# Mutating an antibody Fv against a bacterial Lrp/AsnC domain protein

The target was a bacterial protein containing an Lrp/AsnC ligand binding domain.

Target sequence: MSVKAFILIDTSPGKAKEVAQKLRQVQGVSAAHTVTGPHDIIAVAEATDVSALGELVVQKIQSIMGVSRSLTSIVAD

Starting Fv: VH: QVQLVQSGAEVKKPGASVKVSCKAFGYTFTSYHMHWVRQAPGQGLEWVGWIFPSSGRANYAQKFQGRVTMTRDTSISTAYMELSRLRSDDTAVYYCARGGSKYSYFAIWGQGTMVTVSS VL: DIQMTQSPSSVSASVGDRVTIACRASESVNNELNWYQQRPGKAPQLLIYAASKLESGVPSRFSGSGSGTDFTLTINSLQPEDFATYYCQQDFLAPYTFGGGTKLEIK

The predicted pose of the binder on its target:
Amino acid sequence: MSVKAFILIDTSPGKAKEVAQKLRQVQGVSAAHTVTGPHDIIAVAEATDVSALGELVVQKIQSIMGVSRSLTSIVAD
Amino acid sequence: QVQLVQSGAEVKKPGASVKVSCKAFGYTFTSYHMHWVRQAPGQGLEWVGWIFPSSGRANYAQKFQGRVTMTRDTSISTAYMELSRLRSDDTAVYYCARGGSKYSYFAIWGQGTMVTVSS
Amino acid sequence: DIQMTQSPSSVSASVGDRVTIACRASESVNNELNWYQQRPGKAPQLLIYAASKLESGVPSRFSGSGSGTDFTLTINSLQPEDFATYYCQQDFLAPYTFGGGTKLEIK
């Protein structure tokens, strides 16, 4: 009964590739890709529940040097 | 009661492969990452990698890239670690350990599987 | 990779002593630092997680402190069952590296 989310990430200028590599080293991040469009990275996160997902975002993802903001879109289907 | 039960000791020759199993009990296997950690005789602990059983996605320490494969069978709540092209310095006890629900710390460990590589 | 340097590599102490073990990370791991105890022939056991939080069932004589790069495990009033090797481990970024260990021996 895990929870899956897309994390839309904005990075400091020139940091997208570095941040994506670090995101792939975080437990709970199953994918991270640099993307075109309004954001720099889309990551896929998986956690035990919504509380654990929130902590993954705040304590791990947002703590990576170069992450300026993130938006969490929890998978509904 | 949460526990991890590993397969028995293995003796292998250099160049062979070994596959260690780790069966999970007492929790939802697919909701937690499974980690593998090894310890050579008289030495410290070395992280090998993790697998997320729900997706089957794995992450390996670079030292093991290309030689290690982590898989699972969700129908029997079992994780596997296969190490190929074995050499004598792969001799170690191999542990599986469950990651925490909110953190990666290892609160639950398997009993360990001794893998001996000798010529 | 984040390197974890643990000191001392061994320490001799008497029952009742206070023992302090240090762990240093090569770059900040925030509070993502764990401590394990390993008795001879046994799997490691978690003592401290998130730098300072005591795992359920662990005696209160164990405590952890630190953040960023410098961390300490303290054992107050050492007991005979505390004979073991102690490892720090960061879980901020993979690979989730361990310190080299500190073997605690009784005098």
């Amino acid at each position: 009964m895990s929870v899956k989310a897309f994390i839309l990430i904005d990075t400091s200028p020139g940091k997208a590739k570095e941040v994506a590599q670090k995101l792939r080293q975080v437990q709970g991040v199953s994918a991270a890709h640099t993307v075109t469009g309004p954001h720099d990275i889309i990551a896929v996160a998986e956690a035990t529940d919504v509380s654990a997902l929130g902590e993954l975002v705040v304590q791990k993802i947002q703590s990576i040097m170069g992450v300026s903001r993130s938006l969490t879109s929890i998978v509904a289907d | 009661q949460v526990q991890l039960v590993q397969s028995g000791a293995e003796v292998k020759k250099p160049g062979a492969s070994v596959k260690v199993s780790c069966k999970a009990f007492g929790y939802t296997f697919t909701s937690y990452h499974m980690h593998w950690v090894r310890q050579a005789p008289g030495q410290g602990l070395e992280w090998v990698g993790w697998i997320f059983p729900s997706s089957g996605r794995a992450n390996y320490a670079q030292k093991f890239q290309g030689r290690v494969t982590m898989t699972r069978d969700t129908s029997i709540s079992t994780a596997y670690m296969e190490l190929s092209r074995l050499r004598s310095d792969d001799t170690a006890v191999y542990y599986c350990a469950r990651g925490g629900s909110k953190y990666s710390y290892f609160a639950i460990w398997g009993q360990g599987t001794m893998v001996t590589v000798s010529s | 990779d984040i390197q974890m340097t643990q000191s001392p590599s061994s320490v001799s102490a008497s029952v009742g002593d206070r023992v302090t073990i240090a762990c240093r990370a090569s770059e900040s791991v925030n509070n993502e630092l764990n401590w394990y105890q390993q008795r001879p022939g046994k799997a490691p056991q978690l003592l401290i997680y998130a730098a300072s939080k005591l795992e359920s069932g662990v005696p209160s004589r164990f405590s952890g402190s630190g953040s960023g790069t410098d961390f300490t495990l303290t054992i107050n009033s050492l007991q005979p069952e505390d004979f073991a090797t102690y490892y720090c481990q960061q879980d901020f970024l993979a690979p989730y590296t361990f310190g080299g260990g500190t073997k605690l021996e009784i005098k």

The site included the target loop around Gln27, the helical Gln25 just before it, a stretch from Glu46 to Thr48, and helical residues such as Gln59, Lys60 and Ser63. Binder residues are marked VH or VL and numbered sequentially along each chain; unmarked residues belong to the target. All structures and outcomes here were predicted by a structural model and, though plausible, were not verified by experiment.

## Round 1: VH F52W/S101M

VH Phe52 packed against Glu46, while VH Ser101 only grazed Thr48 and Ala52. The pair was predicted to be harmful, and the starting design remained the parent sequence. The mutant could not be placed reliably on the target, so no contacts explained the loss.

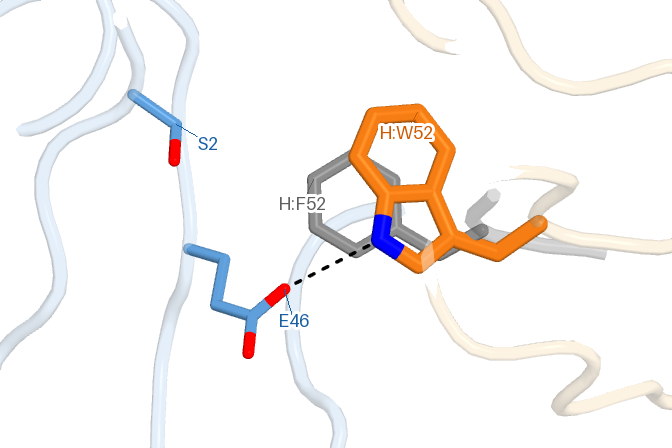
VH F52W near target Ser2 and Glu46, with the old side chain gray, the new one orange and target residues blue. In every panel, a dashed line is a polar contact in that particular model; the description keeps to bonds found in a majority of the models.

## Round 2: VH H33Y / VL A94L

VH His33 lay against Gln27 and hydrogen-bonded to the Gly28 backbone. VL Ala94 touched Gln25 and shared a backbone hydrogen bond with it. Predicted affinity rose sharply, and both mutations entered the parent sequence.

VH Tyr33 stayed on Gln27 without the Gly28 bond, while VL Leu94 kept the backbone pairing and covered both Gln25 and Gln27. Elsewhere, VH Phe52 reached Thr48 and VH Lys102 bonded to Ser51, though bonds to the Arg24 and Gln27 backbones disappeared. The larger side chains probably enclosed Gln27 more fully, but their contributions could not be separated.

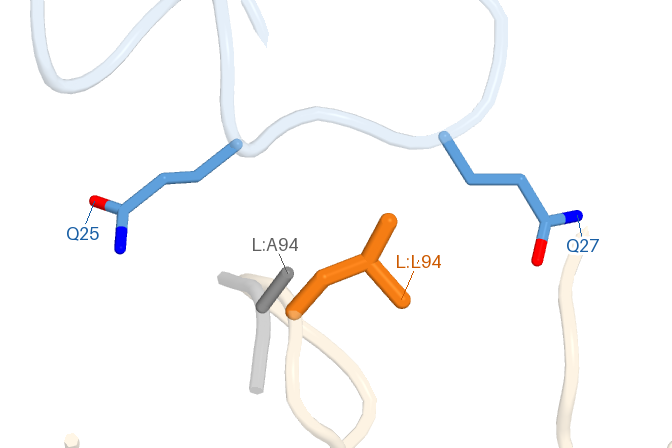
VL A94L beside target Gln25 and Gln27.

## Round 3: VL E32L/F92L

VL Glu32 formed a salt bridge with Lys60. VL Phe92 bonded to that lysine through its backbone and lay across Lys60, Ser63 and Ile64. The mutant was predicted to bind better and became the parent sequence.

Both leucines rested on Lys60, with VL Leu32 also reaching Gln59, and VH Ser104 and VL Tyr96 gained hydrogen bonds to the lysine. Lysine has a hydrocarbon stem beneath its charged tip, so nonpolar packing plus neutral hydrogen bonds may have suited it better than the salt bridge.

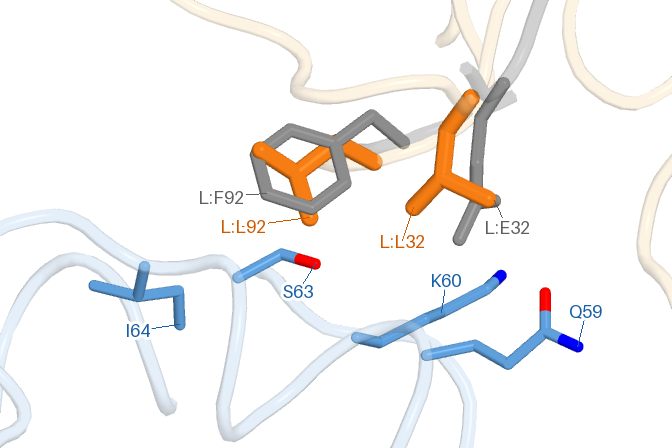
VL E32L/F92L with target Gln59, Lys60, Ser63 and Ile64.

## Round 4: VL L32T/Y96I

VL Leu32 contacted Gln59 and Lys60, and VL Tyr96 hydrogen-bonded to Gln27 and Lys60. These mutations were expected to reduce affinity and were dropped.

VL Thr32 only brushed Gln59, and VL Ile96 made no lasting contact. A new bond from VH Tyr103 to Gln59 apparently could not make up for the thinner surroundings of Lys60.

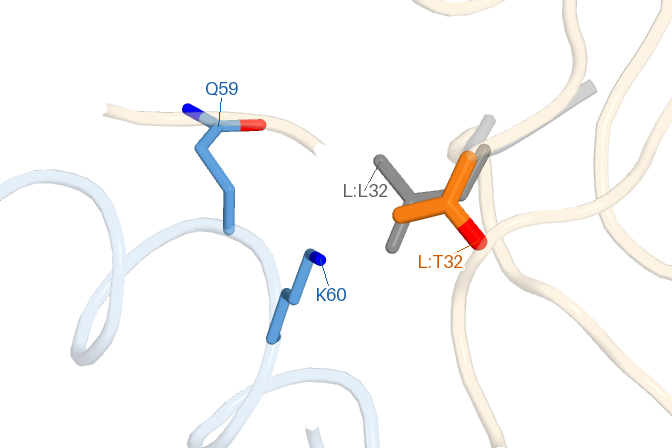
VL L32T near target Gln59 and Lys60.

## Round 5: VL L32R/L92F

Both original leucines leaned on Lys60, and VL Leu32 on Gln59 too. The change was predicted to be harmless but no improvement, so the parent sequence stood.

VL Arg32 made only glancing contact. VL Phe92 again spread over Lys60, Ser63 and Ile64, while VL Asn30 stopped packing against Ser63. Gains and losses may have cancelled, hinting that removing the glutamate had mattered more in round 3 than removing the phenylalanine.

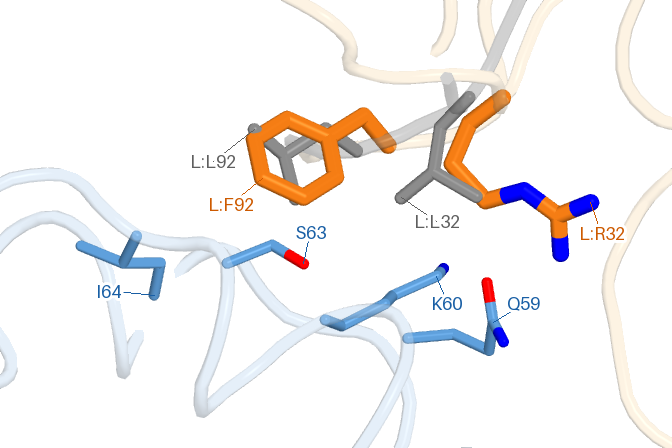
VL L32R/L92F with target Gln59, Lys60, Ser63 and Ile64.

## Round 6: VH Y33V / VL L94S

VH Tyr33 and VL Leu94 both met Gln27, and the leucine also covered Gln25. Predicted affinity fell steeply, and neither mutation was kept.

VH Val33 still touched Gln27. VL Ser94 hydrogen-bonded to the Gln25 backbone but packed against neither glutamine, and VL Tyr96 exchanged its bonds to the Gln27 and Lys60 side chains for one to the Gln27 backbone. Extra polar bonding seemed a poor substitute for buried surface.

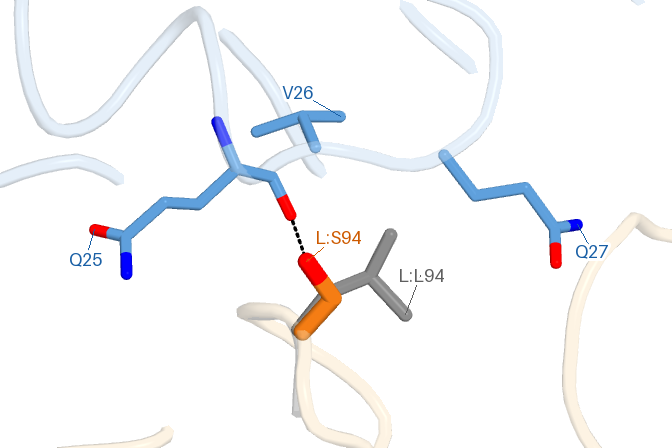
VL L94S beside target Gln25, Val26 and Gln27.

## Round 7: VH F52Q / VL L93Q

VH Phe52 rested on Thr48, and VL Leu93 sat among Lys22, Gln25 and Ile64. This variant was predicted to bind far worse and was set aside. Its bound position was too uncertain to read contacts from, so the loss of hydrophobic packing was only a possible cause.

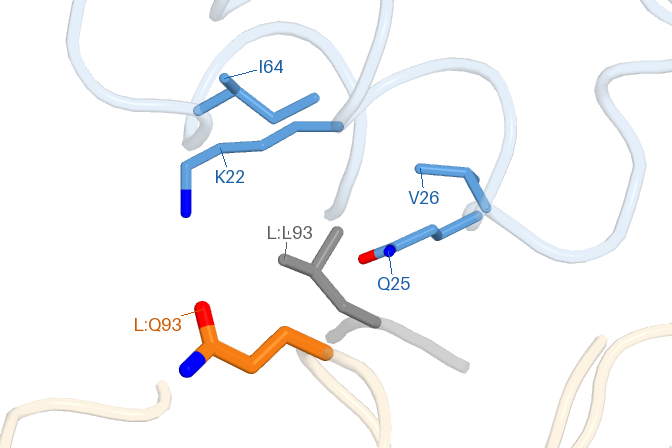
VL L93Q near target Lys22, Gln25, Val26 and Ile64.

## Round 8: VL L32E/L93M

VL Leu32 lay along Gln59 and Lys60, while VL Leu93 touched Lys22, Gln25 and Ile64. Together the mutations were predicted to be very harmful, leaving the parent sequence unchanged.

VL Met93 kept the same partners. VL Glu32 and VL Asp91 both formed salt bridges with Lys60, but VL Tyr96 lost its bond to it and VH Tyr103 left Gln59. As in round 3, stripping water from a carboxylate may have cost more than ion pairing returned, although the flexible methionine could also have contributed.

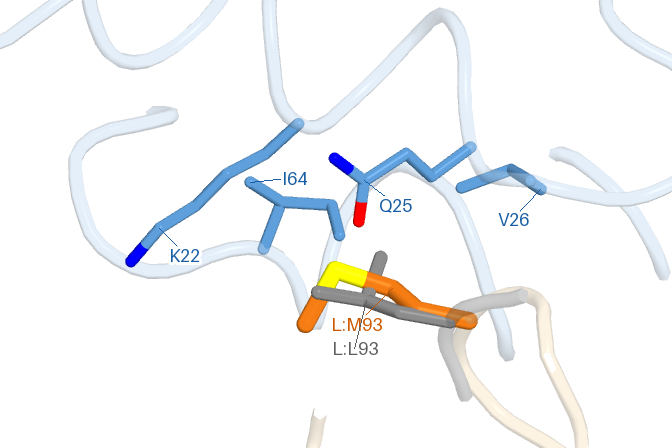
VL L93M among target Lys22, Gln25, Val26 and Ile64.

## Round 9: VH S31Y / VL L94Q

VH Ser31 scarcely reached Thr48, whereas VL Leu94 covered Gln25 and Gln27. Predicted affinity fell, and the pair was discarded.

VH Tyr31 packed against Thr48 and bonded to Asp49. VL Gln94 held Gln25 but not Gln27, and VL Tyr96 rearranged its bonds as in round 6. Losing the leucine probably outweighed the added VH contacts.

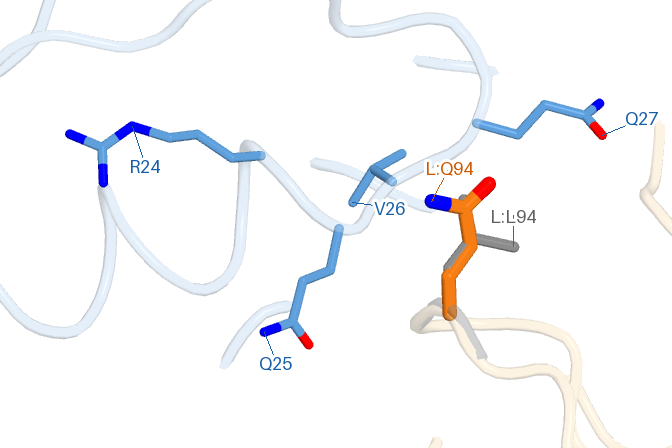
VL L94Q with target Arg24, Gln25, Val26 and Gln27.

## Round 10: VL S28M/L94I

VL Ser28 skimmed Met65, and VL Leu94 spanned Gln25 and Gln27. The combination was expected to reduce affinity greatly and was not retained.

VL Met28 settled against Met65, but VL Ile94 missed Gln27. VL Tyr96 lost its bonds to Gln27 and Lys60, and VH Lys102 left Ala52. Isoleucine branches closer to the backbone than leucine, suggesting that shape mattered here as well as hydrophobicity.

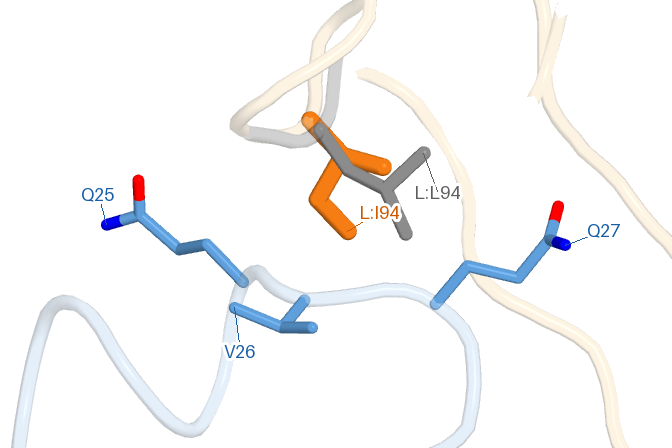
VL L94I beside target Gln25, Val26 and Gln27.

## Round 11: VH Y33H / VL L94I

In the parent sequence, VH Tyr33 touched Gln27 and VL Leu94 touched Gln25 and Gln27. The mutant was predicted to bind much worse and was dropped.

VH His33 added a hydrogen bond to Gln27, yet VL Ile94 again failed to pack there, and VH Lys102 lost its Ser51 bond and Ala52 contact. The repeat cast suspicion on isoleucine, though it was never tested alone.

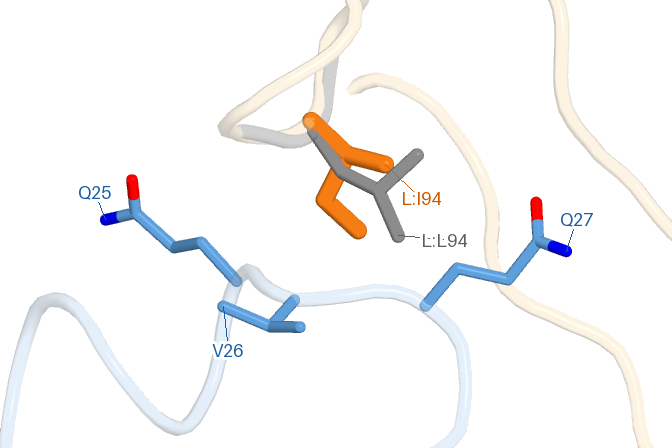
VL L94I with target Gln25, Val26 and Gln27.

## Round 12: VL D91Q/L94V

VL Asp91 bonded to Lys60 through its backbone, and VL Leu94 lay over Gln25 and Gln27. A large fall in predicted affinity left the parent sequence in place.

VL Gln91 preserved the backbone bond, but VL Val94 packed only against Gln25. The VH Lys102 bond to Ser51 was among the other losses. Valine, short and branched like isoleucine, probably could not reach Gln27; removing a charge near Lys60 may also have hurt.

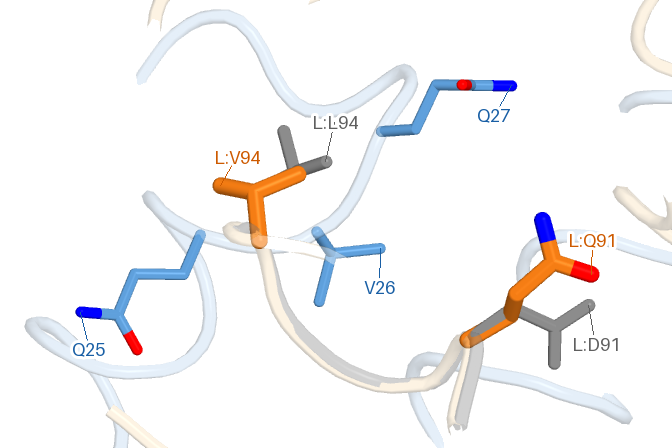
VL D91Q/L94V with target Gln25, Val26 and Gln27.

## Round 13: VL L93R/Y96F

VL Leu93 nestled against Lys22, Gln25 and Ile64, and VL Tyr96 bonded to Gln27 and Lys60. The pair was predicted to be strongly harmful and was not carried forward.

VL Arg93 kept those neighbours and added a bond to Gln25, while VL Phe96 merely rested on Gln27. Likely costs were the missing hydroxyl and a positive charge placed beside Lys22.

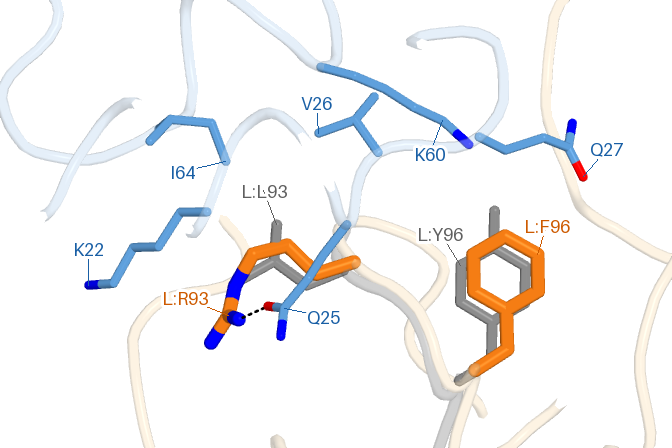
VL L93R/Y96F with target Lys22, Gln25, Gln27, Lys60 and Ile64.

## Round 14: VL D91W/Y96H

The VL Asp91 backbone and VL Tyr96 side chain both bonded to Lys60, the tyrosine also to Gln27. Predicted affinity dropped markedly, so the parent sequence stayed.

VL Trp91 kept the backbone bond and added packing against Lys60, but VL His96 only leaned on Gln27. Histidine was probably too short to replace the tyrosine hydroxyl, and tryptophan may have crowded the site.

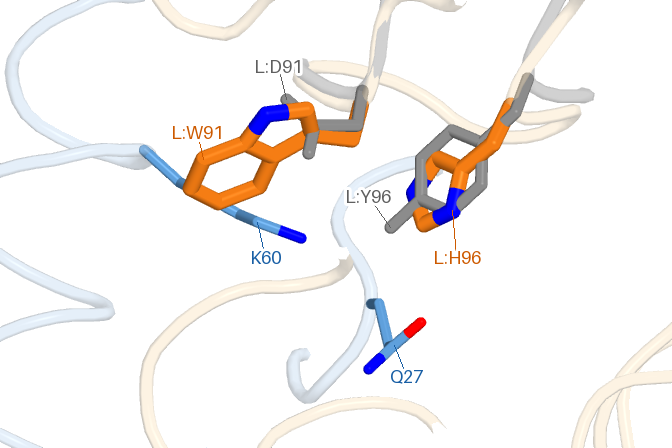
VL D91W/Y96H near target Gln27 and Lys60.

## Round 15: VH G99V/S101K

VH Gly99 had no stable target contact, and VH Ser101 lightly touched Thr48 and Ala52. The mutations were expected to enhance affinity, and both were adopted.

VH Lys101 packed against Thr48, and VH Val99 just reached Gln27. VH Tyr103 left Gln59, and VL Tyr96 lost its Gln27 bond while keeping the one to Lys60. The new packing, or a stiffer CDR-H3 loop without glycine, may have accounted for the gain.

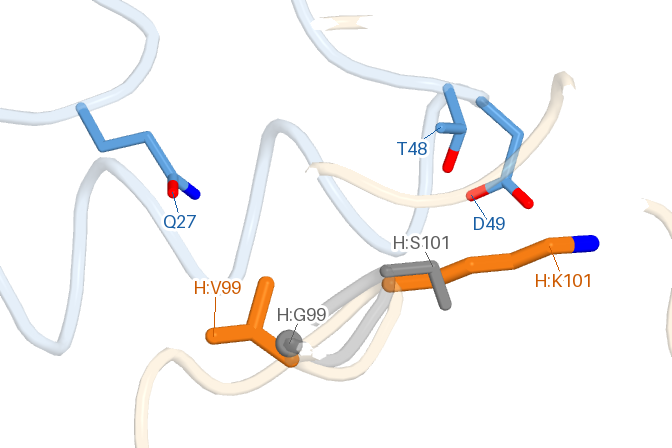
VH G99V/S101K near target Gln27, Thr48 and Asp49.

## The resulting design

The best design combined VH H33Y/G99V/S101K with VL E32L/F92L/A94L. It was predicted to bind far better than the start, with a confidently modelled interface.

Final Fv: VH: QVQLVQSGAEVKKPGASVKVSCKAFGYTFTSYYMHWVRQAPGQGLEWVGWIFPSSGRANYAQKFQGRVTMTRDTSISTAYMELSRLRSDDTAVYYCARVGKKYSYFAIWGQGTMVTVSS VL: DIQMTQSPSSVSASVGDRVTIACRASESVNNLLNWYQQRPGKAPQLLIYAASKLESGVPSRFSGSGSGTDFTLTINSLQPEDFATYYCQQDLLLPYTFGGGTKLEIK

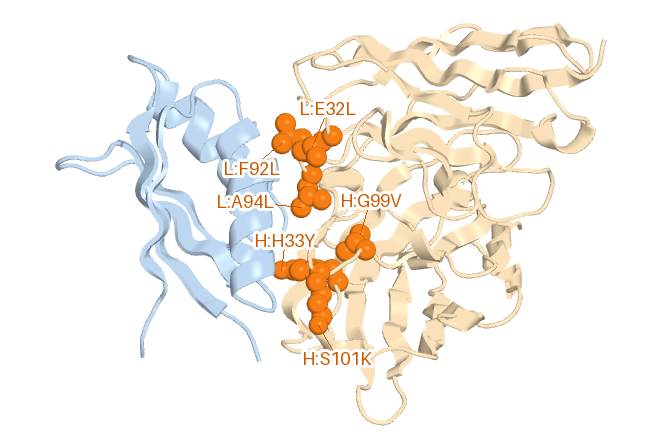
The final complex, with the target pale blue, the binder pale orange and side chains changed from the start as orange spheres.

## What the predictions favored

The predictions favored close packing around Gln25 and Gln27. VL Leu94 paired with the Gln25 backbone and covered both glutamines, while VH Tyr33, VH Trp50 and a hydrogen bond from VH His35 surrounded Gln27. Nearby, VL Leu93 supplied nonpolar contact with Lys22 and Ile64.

Lys60 appeared well served by leucines at VL 32 and 92, although arginine and phenylalanine together were tolerated, with hydrogen bonds from VL Tyr96, VH Ser104 and the VL Asp91 backbone. Around Thr48 and Ser51, the preferred design used aromatic VH Phe52 and the long side chains of VH Lys101 and Lys102.

Because mutations came in pairs, individual liabilities remained inferences. The predictions disfavored small, polar or beta-branched residues at VL 94, glutamate at VL 32, and replacements of VL Asp91, VL Leu93, VL Tyr96 or VH Phe52. Added hydrogen bonds or salt bridges did not rescue variants that gave up this central fit.